# Minibinder against an MD-2-related lipid-recognition protein

The target is the MD-2-related lipid-recognition domain-containing protein from Lucilia. All structures and binding effects below are a prediction model's presumably reasonable guesses, not measurements.

Target sequence: MLYKLITFAFLVRVWTALAYKYEVQFRDEKFFLPCEKYPNNSLDIVIKRPENVTVLSDSATYVYGDVVIIYDFDPLQKYETNMEFFKFSRGSWQKTLYSIRRDDFCTSFFNPSELWSPFLKEMPAEQRKCPFRKGQIFSINATTDQSFEMPTGSLEGDYWAHFEAGDRKNLDMFFCIDSYFNIYRV

Starting binder sequence: SAPPAFINNLQILSDSDVDLSKEEQLEDIEAKRAYYEELLASGKLTPQHAKRIRKNQKVLAERKKELEAQ

The predicted pose of the binder on its target:
Amino acid sequence: MLYKLITFAFLVRVWTALAYKYEVQFRDEKFFLPCEKYPNNSLDIVIKRPENVTVLSDSATYVYGDVVIIYDFDPLQKYETNMEFFKFSRGSWQKTLYSIRRDDFCTSFFNPSELWSPFLKEMPAEQRKCPFRKGQIFSINATTDQSFEMPTGSLEGDYWAHFEAGDRKNLDMFFCIDSYFNIYRV
Amino acid sequence: SAPPAFINNLQILSDSDVDLSKEEQLEDIEAKRAYYEELLASGKLTPQHAKRIRKNQKVLAERKKELEAQ
Repeated sequence: MLYKLITFAFLVRVWTALAYKYEVQFRDEKFFLPCEKYPNNSLDIVIKRPENVTVLSDSATYVYGDVVIIYDFDPLQKYETNMEFFKFSRGSWQKTLYSIRRDDFCTSFFNPSELWSPFLKEMPAEQRKCPFRKGQIFSINATTDQSFEMPTGSLEGDYWAHFEAGDRKNLDMFFCIDSYFNIYRV
Repeated sequence: SAPPAFINNLQILSDSDVDLSKEEQLEDIEAKRAYYEELLASGKLTPQHAKRIRKNQKVLAERKKELEAQ
């Protein structure tokens, strides 16, 4: 009994002694940029962005207002998505093994595990409607900073997330987004 | 607070960089410094983003000194 309690206390102490605090900062003021490969098929043809952006600190921006769907999505079409992550290492963007593939963009858009989920945190549930419709409105009330703890000190770096939506047979419906962010220790 | 789910997966992949030699680490540091200089020279960063990039350059310079002292 005492040995198991000492072992448990040691394991807890090792965990807390190795915890590192991180913050995330987006590189670009607009957060989500046109892709180089498809510059005309950017986020800006899909939505009208919220009007209100306030800088709170070196690493935090407050974004609030309505987002309006302006793209004429086909309500009978399920749009496939793929997100890939790259890390800047040894002089180039190295593709990580982590990717997120979804079969139905609209349903997955509201998933809290998505990169953009912090912007949707305060969205009223009644606005989480699928399928997407032109004129559909989302309310945004969020800050861009995230603070979190991890047991390892190896997360620091510069990252690129590449997102594509559509299908391979319909190139005109294809759109994509690039987002660059830095993870740093606090 | 708990990290977002995608961060946990990035952490697993980033641990693969731990096998770099001292020389490879110094080369990686210099490549990151060059990347940051390119960003600062672009004229596209806000003052807030530029401030973060300069802090990162300072951290890289300190890590370089530590590695060179080994």

## Phe6Ile + Lys55Gly

Phe6, on the binder's first helix, packs against target Tyr98 and Leu115. Lys55, on the third helix, has no lasting contact with the target. The starting design is the working design here.

The pair is computed to be unfavorable, so the working design stays as it is. Ile6 loses both of Phe6's partners, and Gly55 touches nothing. Elsewhere, Tyr35 loses its hydrogen bond to target Arg27. The smaller, non-aromatic Ile6 probably fills less of the space beside Tyr98 and Leu115, though Lys55Gly may contribute.

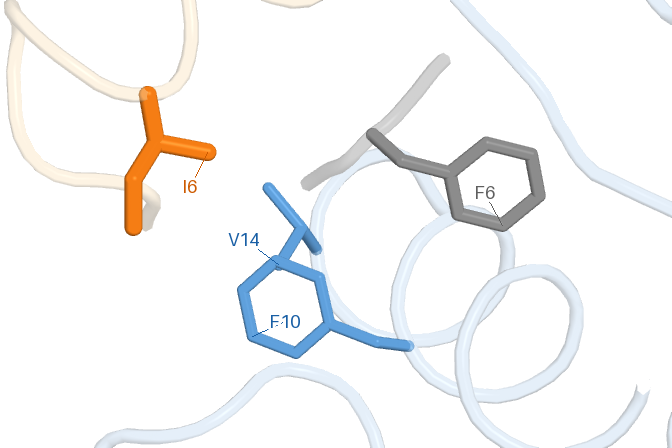
Phe6Ile, with the old side chain gray, the new one orange and target Phe10 and Val14 blue; the old binder is laid onto the new pose. Throughout, dashed lines are the polar contacts of just the one model drawn; the text follows the consensus of the predictions, so the two can differ.

## Ala2Ser + Pro4Lys + Asp28Thr

Ala2 and Pro4, near the binder's start, make no lasting contact. Asp28, on the second helix, uses its side chain to hydrogen-bond to the backbone of target Arg90.

Predicted binding is far weaker, and none of the three mutations is kept. The model no longer settles on a clear placement, so the new contacts cannot be read. Thr28 lacks the negative charge that suits a site beside Arg90, which may matter, but the trial does not separate the three changes.

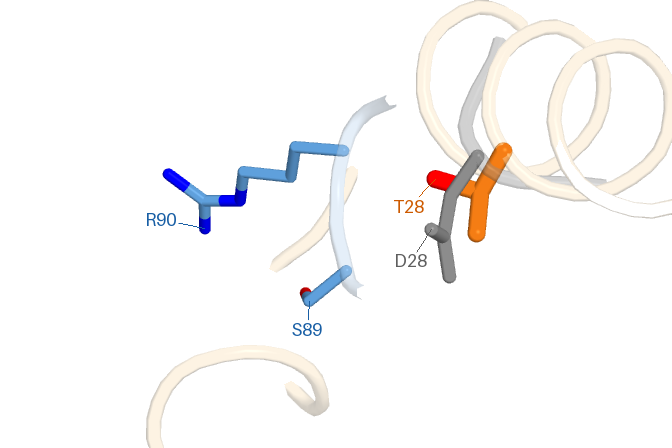
Asp28Thr beside target Ser89 and Arg90.

## Pro3Leu + Ile7Lys + Arg52Thr

Pro3 has no steady partner. Ile7, on helix 1, packs on target Phe148, and Arg52, on helix 3, lies against target Gln25 and Tyr184.

This candidate is disfavored by the calculation, and the working design is unchanged. Leu3 gains packing on target Leu115 and Thr52 keeps both of Arg52's partners, but Lys7 only grazes Phe148 and Met150. Tyr35 and Leu39 also lose contacts with target Arg27. A charged lysine is probably a poor match for the nonpolar Phe148 and Met150.

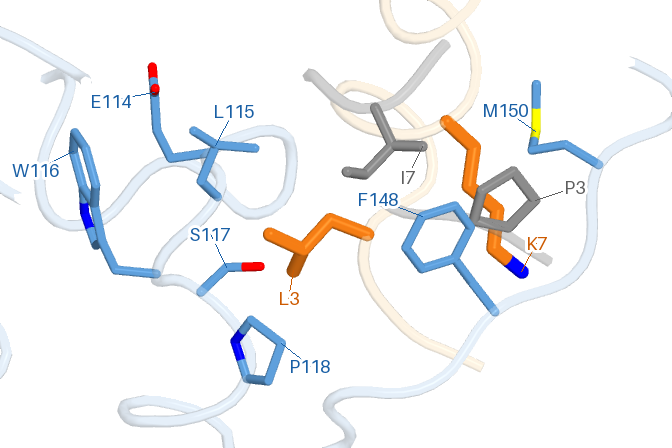
Pro3Leu and Ile7Lys near target Leu115, Pro118, Phe148 and Met150, with the old binder laid onto the new pose.

## Ser14Thr + Arg52Ala

Ser14, in the loop after helix 1, brushes target Lys87, Ser154 and Leu155. Arg52 packs on target Gln25 and Tyr184.

The candidate is expected to be a much weaker binder, and neither mutation is carried forward. Yet Ala52 still packs on Gln25 and Tyr184, and Thr14 stays near Ser154. The losses lie elsewhere, including the salt bridge between Asp17 and target Lys87 and Tyr35's packing on target Trp93. These contacts do not clearly explain so large a drop.

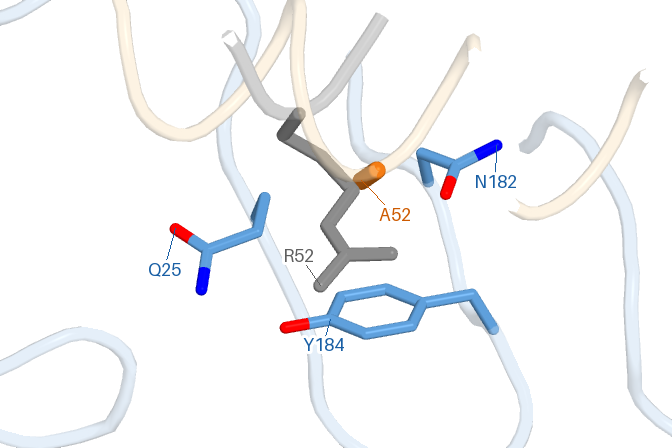
Arg52Ala with target Gln25, Asn182 and Tyr184.

## Asn8Leu + Asp17Glu + Asn56His

Asn8, on helix 1, has no steady target contact. Asp17, in the following loop, forms a salt bridge with target Lys87, and Asn56, on helix 3, hydrogen-bonds to target Asn182.

By calculation the combination is strongly unfavorable, so the working design stands. Leu8 gains packing on target Met150, and His56 keeps the hydrogen bond while adding packing on Asn182 and Tyr184. Glu17 keeps Asp17's charge but loses the salt bridge, merely grazing Ser89. That one loss hardly accounts for the size of the result, which the contacts leave unexplained.

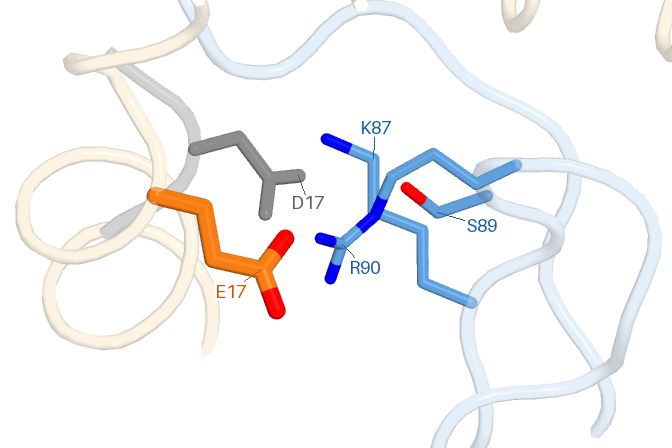
Asp17Glu beside target Lys87, Ser89 and Arg90.

## Asn9Met + Ser14Thr + Lys55Asp

Asn9, on helix 1, packs on target Tyr98. Ser14 makes only light contacts, and Lys55 makes none that last.

Predicted binding is essentially unchanged, and the working design is retained. Met9 reaches target Phe85, Tyr98 and Leu115, while Thr14 packs on target Thr152. Against this, Ile7, Gln11 and Leu13 each lose a packing partner. The long, nonpolar Met9 suits its neighbors, but gains and losses appear to balance.

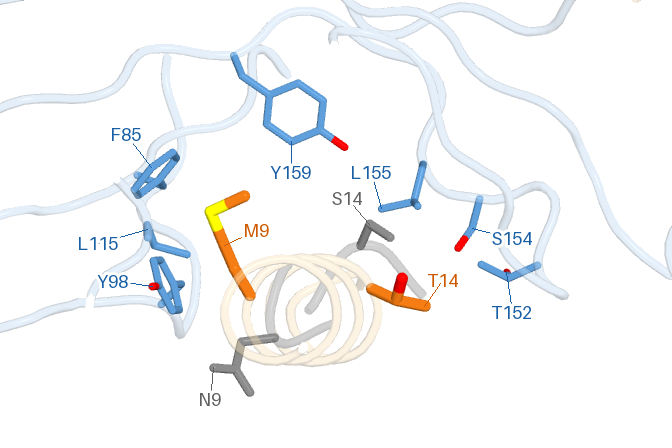
Asn9Met and Ser14Thr near target Phe85, Tyr98, Leu115 and Thr152.

## Asn9Asp + Leu20Ala + Lys55Phe

Asn9 packs on target Tyr98. Leu20, in the loop before helix 2, covers part of target Arg90, and Lys55 is away from lasting contact.

The calculation strongly disfavors this candidate, and all three mutations are dropped. Asp9 still packs on Tyr98, but Ala20 loses Arg90, Phe55 finds no partner, and the whole binder shifts. Alanine is probably too small to replace Leu20's cover over Arg90, although the other two changes could also contribute.

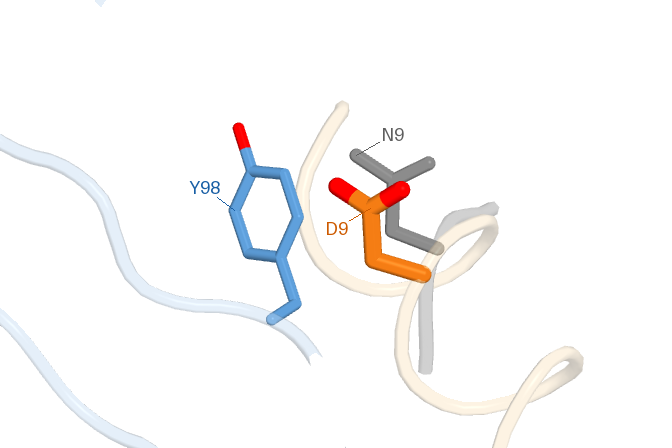
Asn9Asp beside target Tyr98.

## Ser14Val + His49Asp + Arg63His

Ser14 touches the target lightly. His49, on helix 3, packs on target Gln25, Arg27, Asp28 and Glu29, and its side chain hydrogen-bonds to the backbone of Phe26 and Arg27. Arg63, farther along that helix, forms a salt bridge with target Glu156.

The trio is expected to be a far weaker binder, so the working design does not change. With no clear placement predicted, its contacts cannot be described. His63 would be less reliably charged opposite Glu156, but nothing here shows which mutation does the harm.

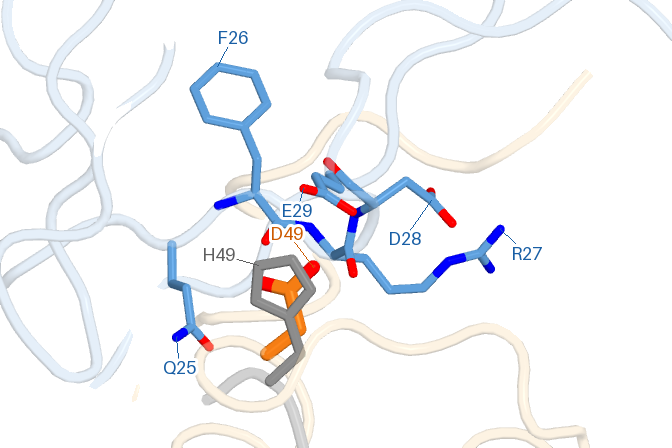
His49Asp laid onto the earlier design's pose, near target Gln25, Phe26, Arg27, Asp28 and Glu29.

## Leu13Met + His49Glu

Leu13, near the end of helix 1, packs on target Thr96 and Tyr98. His49 has the packing and backbone hydrogen bonds just described.

The calculation finds almost no difference, and the working design is kept. Met13 only skims Thr96. Glu49 comes close to the like-charged Asp28 and Glu29, yet its side chain hydrogen-bonds to the backbone of Glu29. Binder Thr46 and Arg52 also gain hydrogen bonds, while Lys51 loses its salt bridge with target Asp58. The new hydrogen bonds may offset the charge repulsion.

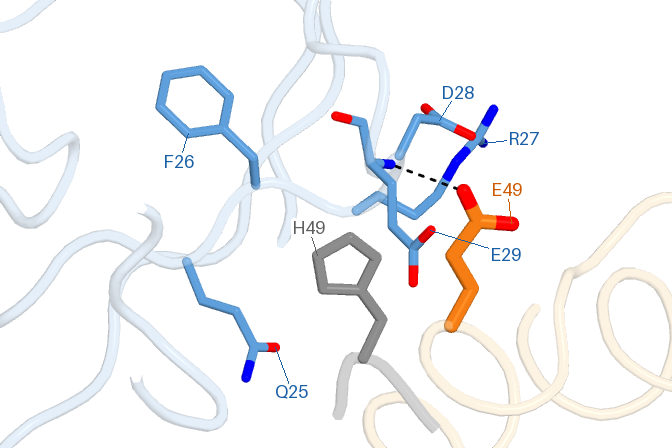
His49Glu near target Gln25, Phe26, Arg27, Asp28 and Glu29.

## Pro4Val + Ala31Val

Pro4 has no steady target contact. Ala31, on helix 2, lies lightly against target Phe88, Arg90 and Gly91.

Predicted binding is much weaker, and both mutations are left behind. Val31 packs on Arg90 and Gly91, but Tyr35 loses its contacts with target Arg27 and Trp93, and Gln48 no longer packs on target Asp58. The bulkier valine may crowd this close approach, although Pro4Val is not ruled out as a cause.

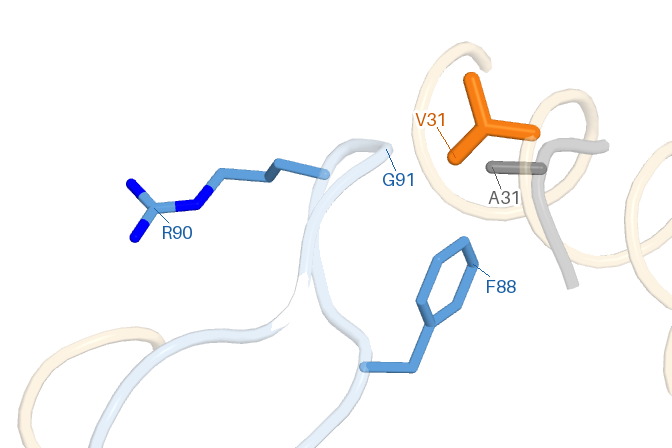
Ala31Val beside target Phe88, Arg90 and Gly91.

## Ala31Gly + Gln48Arg

Ala31 makes the same light contacts. Gln48, on helix 3, packs on target Val55 and Asp58.

This pair is computed to be favorable, and both mutations enter the working design. Gly31 stays lightly against Phe88 and Gly91. Arg48 keeps Gln48's packing, and its side chain adds hydrogen bonds to Thr61 and to the backbone of Asp58. A positive side chain beside the acidic Asp58 is a likely benefit, but the share due to Gly31 is unknown.

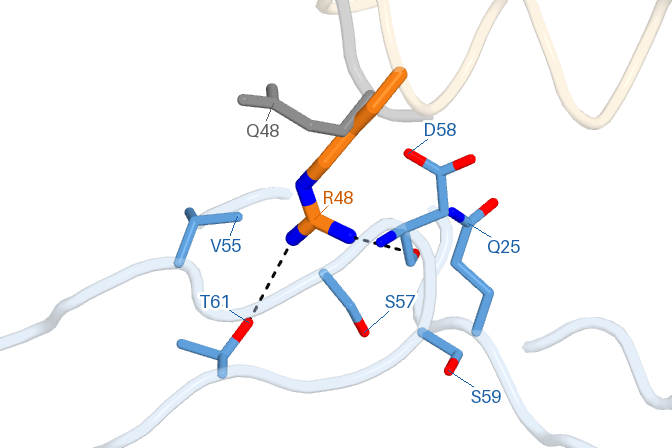
Gln48Arg near target Val55, Asp58 and Thr61.

## Ile7Val + Asp17Ser + His49Tyr

In the updated working design, Ile7 only brushes target Phe148 and Met150. Asp17 forms a salt bridge with target Lys87 and a hydrogen bond to Ser89. His49 packs on Gln25 and Arg27 and hydrogen-bonds to the backbone of Phe26 and Arg27.

The candidate is favored by the calculation, and all three mutations join Gly31 and Arg48 in the working design. Val7 still touches lightly, and Ser17 gives up the salt bridge. Tyr49 packs on target Gln25, Phe26, Arg27 and Asn182, while Glu24 gains a salt bridge with Arg90. Tyr49's large aromatic ring plausibly suits this mixed surface, but the trial does not isolate it.

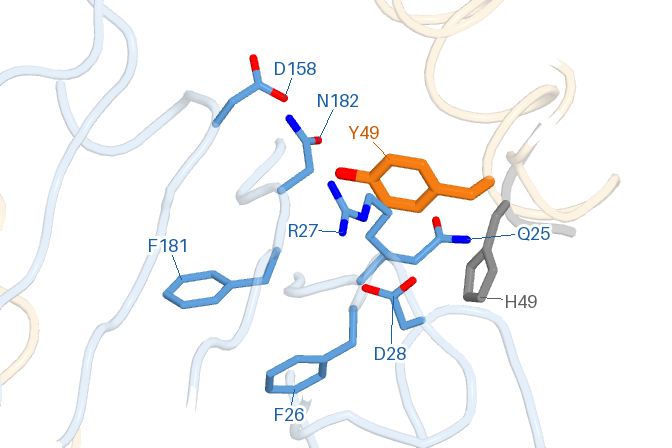
His49Tyr near target Gln25, Phe26, Arg27 and Asn182.

## Ile12Gly + Thr46Ser + Arg52Ala

Ile12, on helix 1, packs on target Leu97 and Tyr98. Thr46, just before helix 3, rests on target Glu29, and Arg52 packs on Gln25, Asn182 and Tyr184.

Predicted binding barely moves, so the working design remains. Gly12 has a backbone hydrogen bond with Leu97, Ser46 loses Glu29, and Ala52 retains Asn182 and Tyr184. Tyr35 regains its hydrogen bond to Arg27, whereas Glu24 loses its salt bridge with Arg90. These exchanges may cancel out.

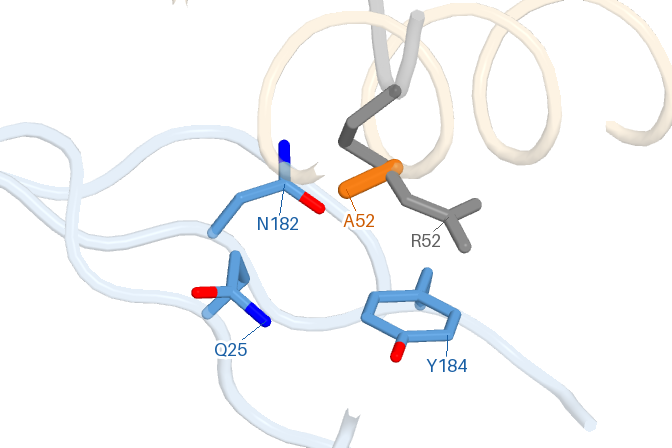
Arg52Ala in the updated working design, with target Gln25, Asn182 and Tyr184.

## Ser14Val + Asp28Gln

Ser14 now hydrogen-bonds to target Ser154. Asp28 packs on Arg90, and its side chain hydrogen-bonds to that residue's backbone.

The candidate is expected to be a weaker binder, and neither mutation is adopted. Val14 has no steady partner, and Gln28 only grazes Ser89 and Arg90. Valine's nonpolar side chain cannot replace the serine's hydrogen bond, while glutamine lacks aspartate's charge; either could contribute.

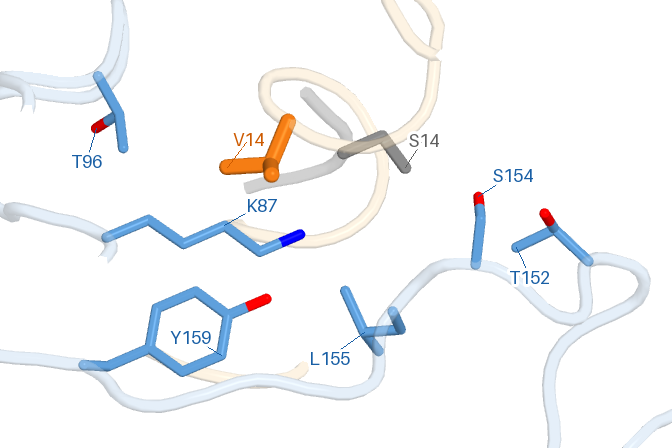
Ser14Val near target Thr152, Ser154 and Leu155.

## Asn9Asp + Glu27Asn + Arg52Lys

Asn9 packs on target Tyr98 and Leu115, Glu27 on helix 2 packs on Arg90, and Arg52 packs on Gln25, Asn182 and Tyr184.

The combination is computed to be unfavorable, leaving the working design as before. Asp9 keeps only Tyr98, Asn27 loses Arg90, and Lys52 keeps only Tyr184. A charged Asp9 probably fits poorly beside nonpolar Leu115, but all three positions lose contacts.

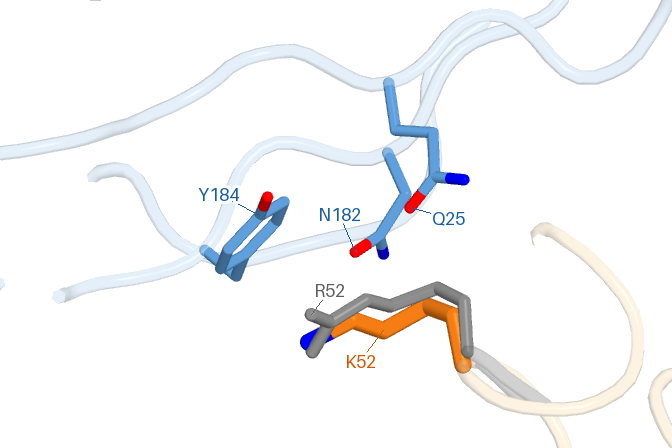
Arg52Lys with target Gln25, Asn182 and Tyr184.

## Gln11Ser + Leu13Met

Gln11, on helix 1, packs on target Met150. Leu13 packs on Phe85, Thr96, Tyr98 and Tyr159.

The calculation is close to neutral, and the working design is not replaced. Ser11 reaches Met150 only lightly, whereas Met13 keeps all four of Leu13's partners. Both Leu13 and Met13 are sizable and nonpolar, which probably explains the preserved packing.

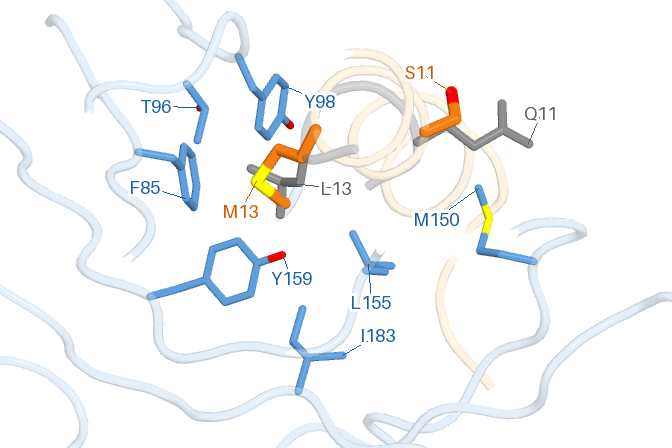
Gln11Ser and Leu13Met near target Phe85, Tyr98, Met150 and Tyr159.

## Phe6Met + Leu13Val + Tyr36Lys

Phe6 packs on target Leu115 and Phe148, and Leu13 on the same four residues as before. Tyr36, on helix 2, packs on and hydrogen-bonds to target Asp158.

Predicted binding is about level, so the mutations are not carried forward. Met6 packs on Tyr98 and Leu115, Val13 keeps only Thr96, and Lys36 forms a salt bridge with Asp158. Lysine's positive charge suits that acid and may help offset the packing lost at Val13.

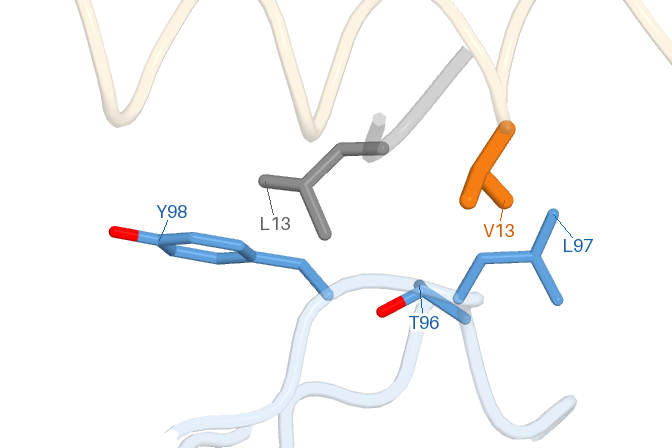
Leu13Val near target Thr96, Leu97 and Tyr98, with the old binder laid onto the new pose.

## The overall best design

The best design carries Ile7Val, Asp17Ser, Ala31Gly, Gln48Arg and His49Tyr. It is predicted to bind more strongly than the starting design.

Final binder sequence: SAPPAFVNNLQILSDSSVDLSKEEQLEDIEGKRAYYEELLASGKLTPRYAKRIRKNQKVLAERKKELEAQ

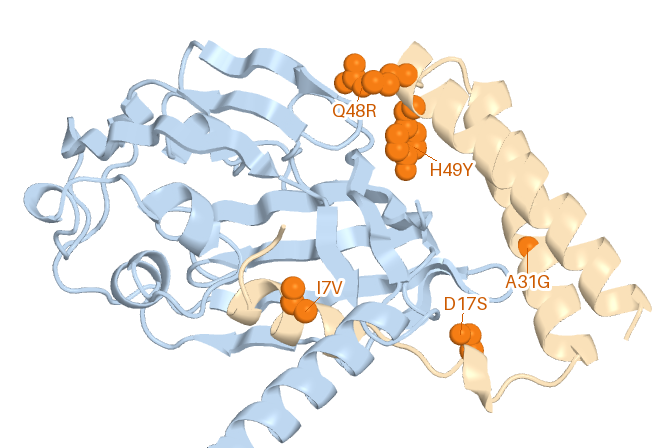
The whole final complex, with the target pale blue, the binder pale orange and the side chains that differ from the start shown as orange spheres.

## What this target wants from a binder

The predictions favor a nonpolar first helix against target Phe85, Tyr98, Leu115 and Phe148. Positions 6 and 13 tolerate some exchange among nonpolar side chains, but Ile6 appears in a weaker pair. At position 9, Met is neutral in its combination, while Asp appears only in weaker ones. Lys7 also belongs to a weaker combination.

Around target Arg90, Leu20 provides cover, and Glu24, Glu27 and Asp28 offer matching negative charge. Both replacements of Asp28 occur in weaker candidates, so keeping it is prudent. Position 31 seems to want a small residue, as Gly accompanies a gain and Val a large loss, each with a partner mutation.

On helix 3, the predictions favor Arg48 beside acidic Asp58 and Tyr49 across Gln25, Phe26, Arg27 and Asn182. Neither is tested alone. Position 52 is harder to read, since Ala is neutral in one combination and part of a large loss in another. Near Asp158, position 36 can apparently be Tyr or Lys.

The main things to avoid are charge against the nonpolar patch, bulk at position 31 and the loss of Asp28. Single contacts deserve less weight, because the best design gives up Asp17's salt bridge and is still predicted to improve.